Side-chain chemistry of a minibinder against H/ACA ribonucleoprotein complex subunit 2

The site considered here, on eukaryotic H/ACA ribonucleoprotein complex subunit 2, sets exposed nonpolar side chains among acids and lysines. A binder must cover the former while compensating any charges it cuts off from water. All structures and binding effects below are predictions from modelled interfaces, not measurements.

The target sequence is: MRYSNDTDCNSKIFPLAEKELQNKLIEFVQQAQQNGFVKKGANEATKALNRGKADIVIIAADTKPIEIVLHLPILCEDKNVPYVFVGSKAALGRACGVSRDVIAVAIINDKGKSAPSVETMKDEIEKLLF

The 86-residue starting binder is: PSERERAREILRVMLEILREARDRAPDEELRRRYAEARERLRALGGRAANVANMLSFRQLNRRRPKPEDLEKMVERVERMIAALEQ

Structure prediction before any mutation:
Amino acid sequence: MRYSNDTDCNSKIFPLAEKELQNKLIEFVQQAQQNGFVKKGANEATKALNRGKADIVIIAADTKPIEIVLHLPILCEDKNVPYVFVGSKAALGRACGVSRDVIAVAIINDKGKSAPSVETMKDEIEKLLF
Amino acid sequence: PSERERAREILRVMLEILREARDRAPDEELRRRYAEARERLRALGGRAANVANMLSFRQLNRRRPKPEDLEKMVERVERMIAALEQ
Repeated sequence: MRYSNDTDCNSKIFPLAEKELQNKLIEFVQQAQQNGFVKKGANEATKALNRGKADIVIIAADTKPIEIVLHLPILCEDKNVPYVFVGSKAALGRACGVSRDVIAVAIINDKGKSAPSVETMKDEIEKLLF
Repeated sequence: PSERERAREILRVMLEILREARDRAPDEELRRRYAEARERLRALGGRAANVANMLSFRQLNRRRPKPEDLEKMVERVERMIAALEQ
């Protein structure tokens, strides 16, 4: 009997940002929030994706239970939106300027305007895949 | 470097198929070619298998993929290829 990697639960948390990229992502979210380009929460990220407004989705890997965010990778794939997991929902909440945990955010575009540095962050996320 | 080169070549095949889908409606042969390329990528294992899962692009099963979604997919695969060329 051969072990199948396609059913491994560990593949559900991919890609996971390493420490240096996580720090860059947190700073990016802070700047995007200050400029009004962040939607906070799994439901708001879902709406942004369905409306075609999401440029990047960031998901907290320590979400419990993790199943409440696992539709986001699938939806991002359908909408061709880069996504990345970060290790801490608490850190994501602080980046959004709230005192509670935030399990997911969407970085949005608005009327042809994008968050500062969004293209650089897309490049960083794609580098993580390999 | 051999795994990176193989992944890059498979991604180029997938990119060409996506570009064909931009120019004309996908047929069953185009869908089969894309699925086969995805399986070649998955067969490399490790991170490449995870990337293959990300590249399912179910819109090729539609009569006509949405142009904006197809362009985003083309751009995404182009970024992946560029990342492997560093």

The binder engages mainly through its third and fourth helices. Each variant is made from the best design so far, initially this one.

The first variant changes R to L at position 47, N to D at 50 and R to V at 76. R47 and N50 lie against target F14, R47 also touches F130 and hydrogen-bonds to the L128 backbone, and R76 pairs with target E126. The predicted grip loosens greatly. No reliable pose emerges, but neither leucine nor valine could supply the arginines' polar bonds.

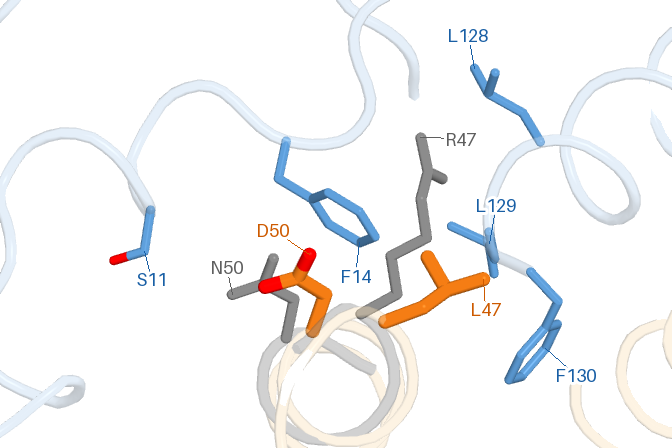
R to L at 47 and N to D at 50, overlaid on the earlier pose near F14 and L128, with old side chains gray, new ones orange and target residues blue. The close-ups each come from a single predicted structure, whose polar contacts are dashed; the description keeps to bonds found in a majority of the models.

The next changes R to W at 47, K to R at 72, beside target N80, and R to Y at 79, where arginine bridges target E119 and D123. It loses on predicted affinity. Its placement is uncertain, though tyrosine would forfeit those salt bridges.

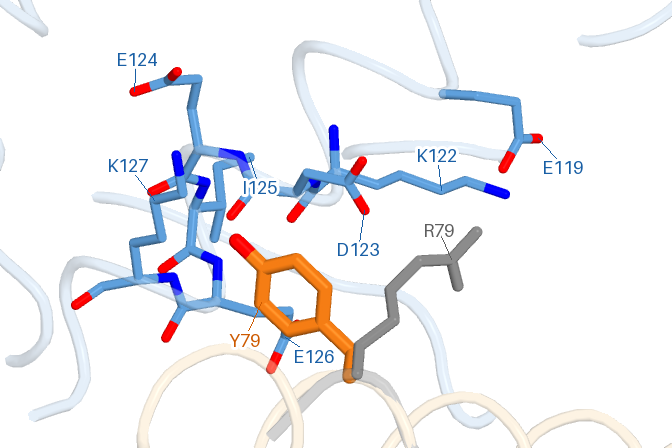
R to Y at 79, overlaid on the earlier pose near E119 and D123.

With L to T at 55, R to Q at 76 and L to I at 84, the edited sites are a noncontacting position and the partners of target E126 and F130. The modelled interface is plausibly less stable. The pose is unresolved; neutralizing position 76 is one possible cause.

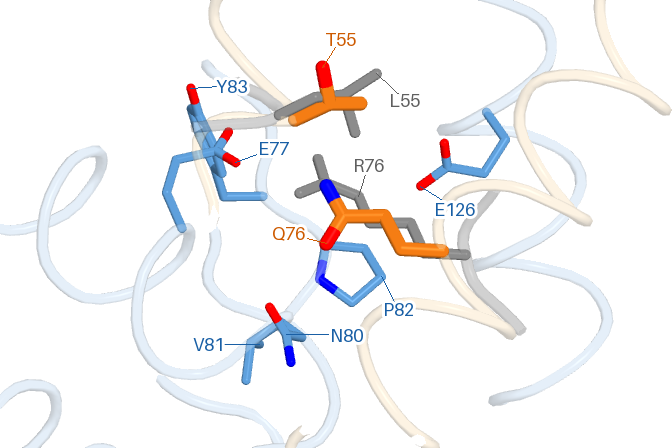
R to Q at 76 and L to T at 55, overlaid on the earlier pose near P82 and E126.

The fourth helix next takes K to M at 72, M to Q at 80 and A to L at 83, positions resting on target N80, L129 with F130, and K127 respectively. The computed result is a loss of binding. No dependable geometry results, but polar glutamine may suit the hydrophobic patch poorly.

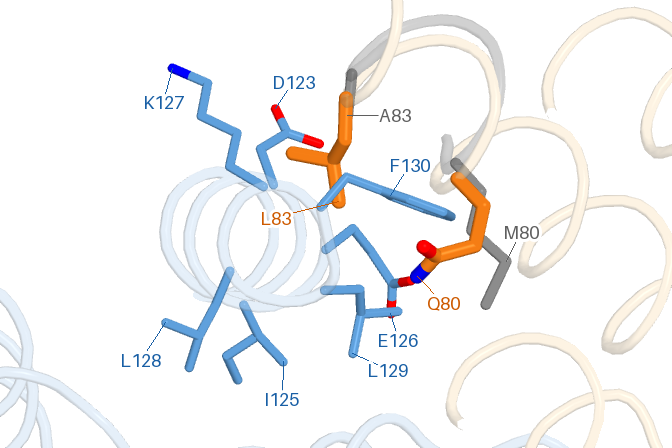
M to Q at 80 and A to L at 83, overlaid on the earlier pose near K127, L129 and F130.

When R to M at 4, which grazes target F130, accompanies A to E at 83, against target K127, predicted binding weakens. The model cannot settle on a pose. Glutamate might pair with K127, but would also approach the acidic D123 and E126.

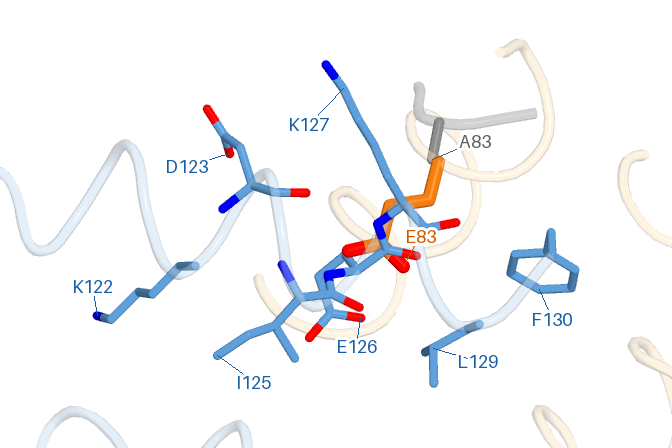
A to E at 83, overlaid on the earlier pose near D123, E126 and K127.

The binder is then altered by L to N at noncontacting 55, R to K at 58, which pairs with target D78, and M to K at 73, against target N80. Its modelled grip loosens sharply, leaving no trustworthy pose. Lysine may reproduce neither arginine's pairing geometry nor methionine's packing.

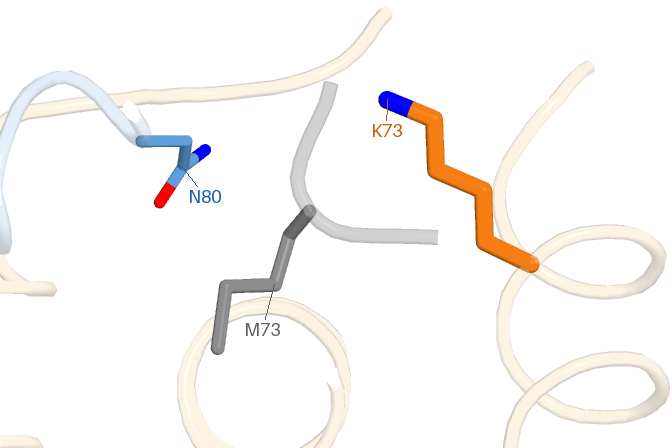
M to K at 73, overlaid on the earlier pose beside N80.

Another variant combines Q to W at 59, a loop position brushing target D78, with R to K at 79, the partner of E119 and D123. It loses on computed affinity. The new contacts are uncertain, but lysine may span the acids less well than arginine's broad guanidinium group.

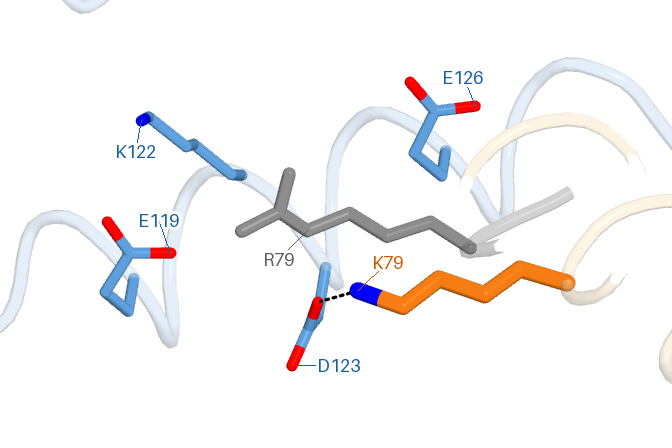
R to K at 79, with E119, K122, D123 and E126.

After L to F at noncontacting 55 and R to M at 76, opposite target E126, the predicted interface is much less stable. No convincing pose is found. Methionine lacks the charge for the salt bridge, although changing L55 might also disturb the binder's fold.

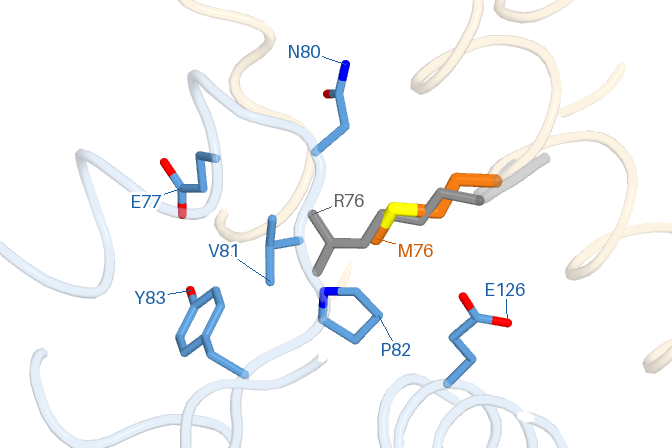
R to M at 76, with P82 and E126.

The next variant carries N to F at 50, M to L at 80 and L to A at 84, whose original residues touch target F14, L129 with F130, and F130 respectively. The result is a large predicted gain, and it becomes the best design so far. The pose shifts: F50 covers target C9, F14 and L129, L80 meets E126 and F130, A84 retains F130, and binder R47 gains a salt bridge to D8. Broader packing at 50 and less bulk at 84 may allow better seating, though their contributions cannot be separated.

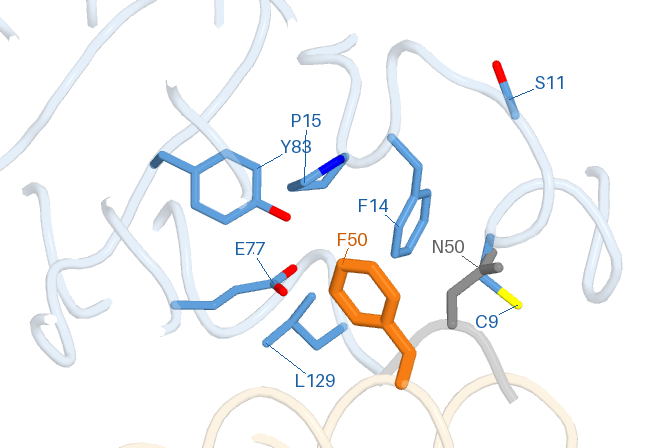
N to F at 50, with C9, F14 and L129.

Into this design go A to S at 7, marginally touching target F130, R to L at 47, now engaging D8, F14 and the L128 backbone among others, and R to K at 58, opposite D78. Predicted binding is greatly weakened, with no secure pose. Leucine again cannot provide the polar bonds of R47.

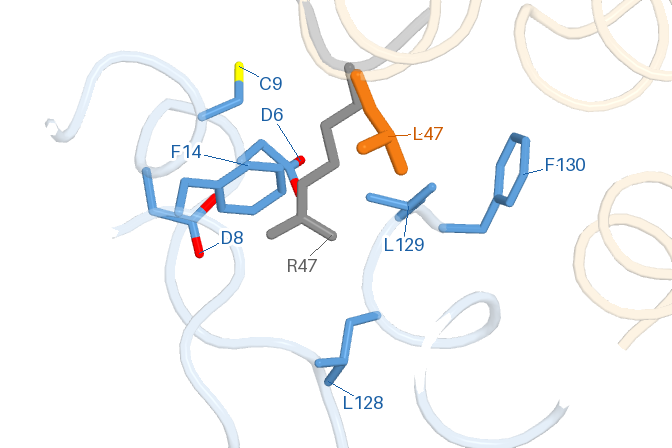
R to L at 47, overlaid on the earlier pose near D8, F14 and L128.

The binder is next altered by I to V at 17 and E to A at 71, both away from the target, and L to M at 80, against target E126 and F130. Its predicted grip tightens, and all three mutations are carried forward. M80 keeps the same partners, while binder L11 regains F130 and F50 loses L129. Flexible methionine may fit better, but the contacts give no clear explanation.

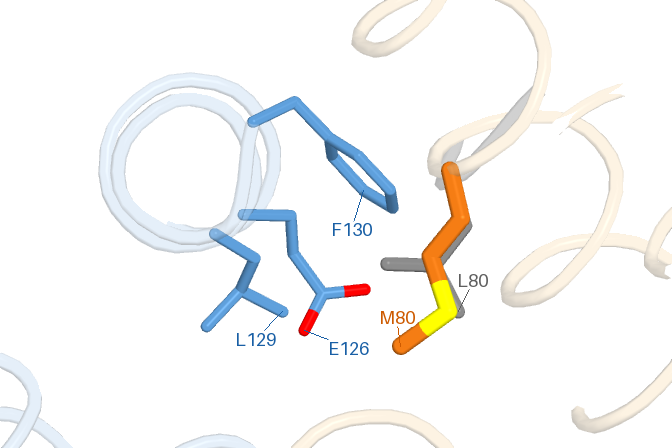
L to M at 80, with E126, L129 and F130.

A further variant changes R to N at 47, R to Y at 76 and A to V at 83. R47 hydrogen-bonds to target T7 and the L128 backbone, R76 contacts P82 and E126, and A83 meets K127 and F130. It loses heavily on predicted affinity. Its pose is undetermined, but asparagine probably lacks the reach, and tyrosine lacks the charge, of arginine.

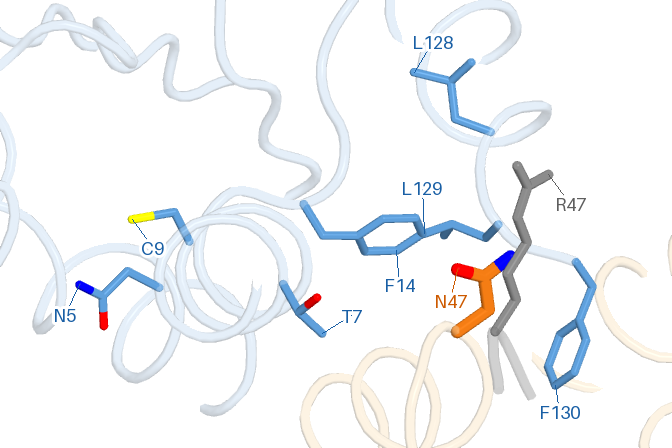
R to N at 47, with T7, F14 and L128.

E to Q at 3, which pairs with target R2, is then combined with A to L at 83 and A to M at 84, both touching target F130. The modelled interface is far less stable. Q3 loses the salt bridge, L83 exchanges F130 for E126, and M84 stays on F130, while binder L11 loses F130 and R76 loses P82. The larger side chains may wedge the helix away.

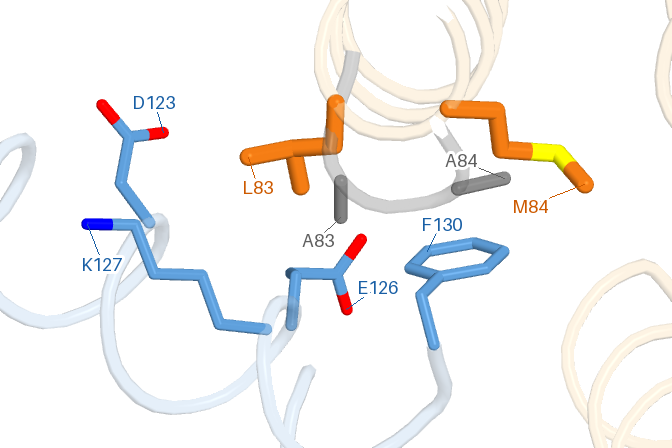
A to L at 83 and A to M at 84, with E126, K127 and F130.

Binding is next examined for E to P at 3, the partner of target R2, with F to K at 50, against target C9 and F14. The result is a predicted gain, giving a new best design so far. P3 makes no lasting contact, so the R2 salt bridge appears dispensable. K50 keeps both packing partners and hydrogen-bonds to the C9 backbone, suggesting that a long carbon chain with a polar tip suits this position.

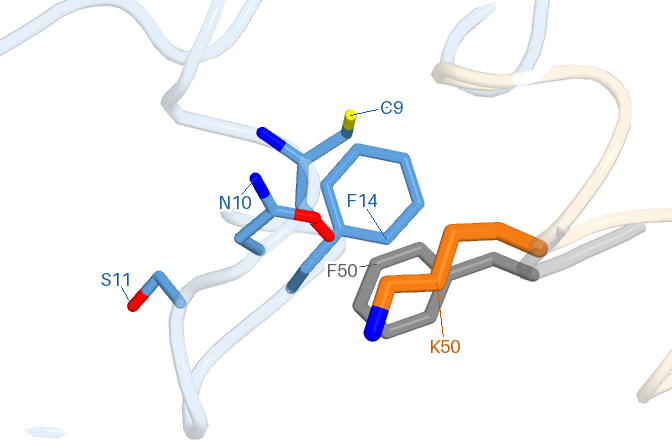
F to K at 50, with C9 and F14.

When R to E at 12 and A to M at 21, neither contacting the target, join N to D at 53, which skims target E77, predicted binding is essentially unchanged, and the mutations are not retained. D53 remains peripheral. Binder K50 loses C9 and M73 loses N80, perhaps offset by F57 reaching N80 and R79 bonding to the E119 backbone.

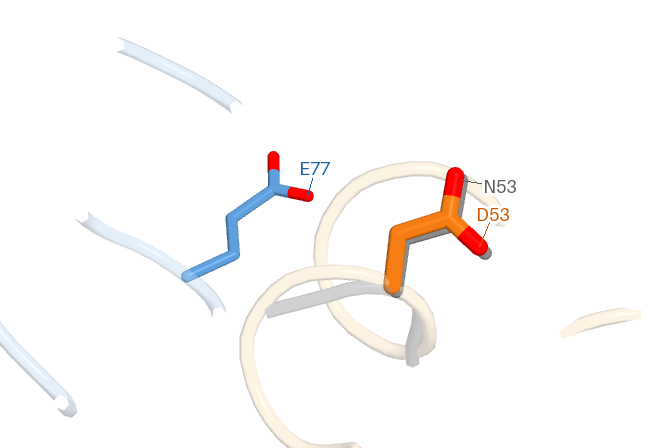
N to D at 53, with E77.

The binder is also altered by N to D at 53, near target E77, with L to Y at 60, a noncontacting loop position. Its predicted grip loosens. Neither new residue engages appreciably, and K50 loses its hydrogen bond to C9. The preceding variant shared D53 and that loss without penalty, so the contacts leave this result unexplained.

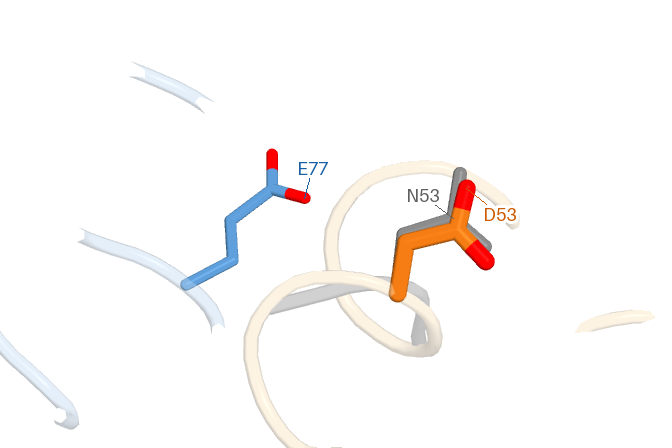
N to D at 53, with E77, in the variant carrying Y60.

The best design overall thus carries P3, V17, K50, A71 and A84, with M80 restored. Its interface is confidently modelled, and it is predicted to bind far better than the start.

The final sequence is: PSPRERAREILRVMLEVLREARDRAPDEELRRRYAEARERLRALGGRAAKVANMLSFRQLNRRRPKPEDLAKMVERVERMIAAAEQ

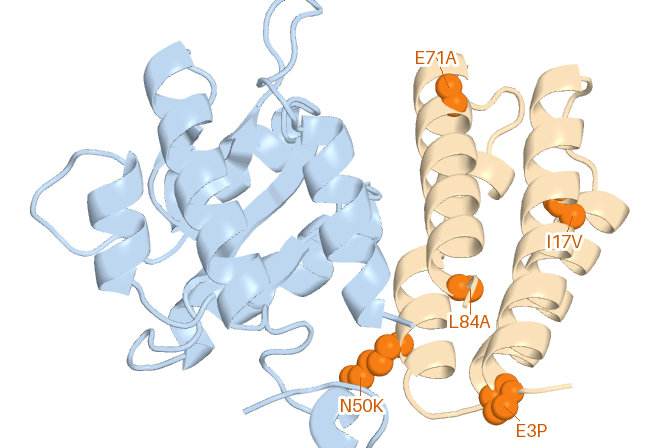
The final complex, with the target pale blue, the binder pale orange and side chains differing from the start as orange spheres.

The predictions favor nonpolar binder residues L11, V51, M54 and M80 over the patch around target L129 and F130, with small alanines at 83 and 84. At 50 they favor a side chain that covers C9 and F14, such as phenylalanine or lysine, the latter also bonding to the backbone. Around this core they favor arginines: R47 for the L128 backbone, R58 for D78, R76 for E126, and R79 for E119 and D123. Every variant replacing one of these fares worse, even with lysine, although no mutation was tested alone. With that same caution, the changes to avoid are losing those arginines, enlarging 83 or 84, making 80 polar or 50 acidic, and replacing L55.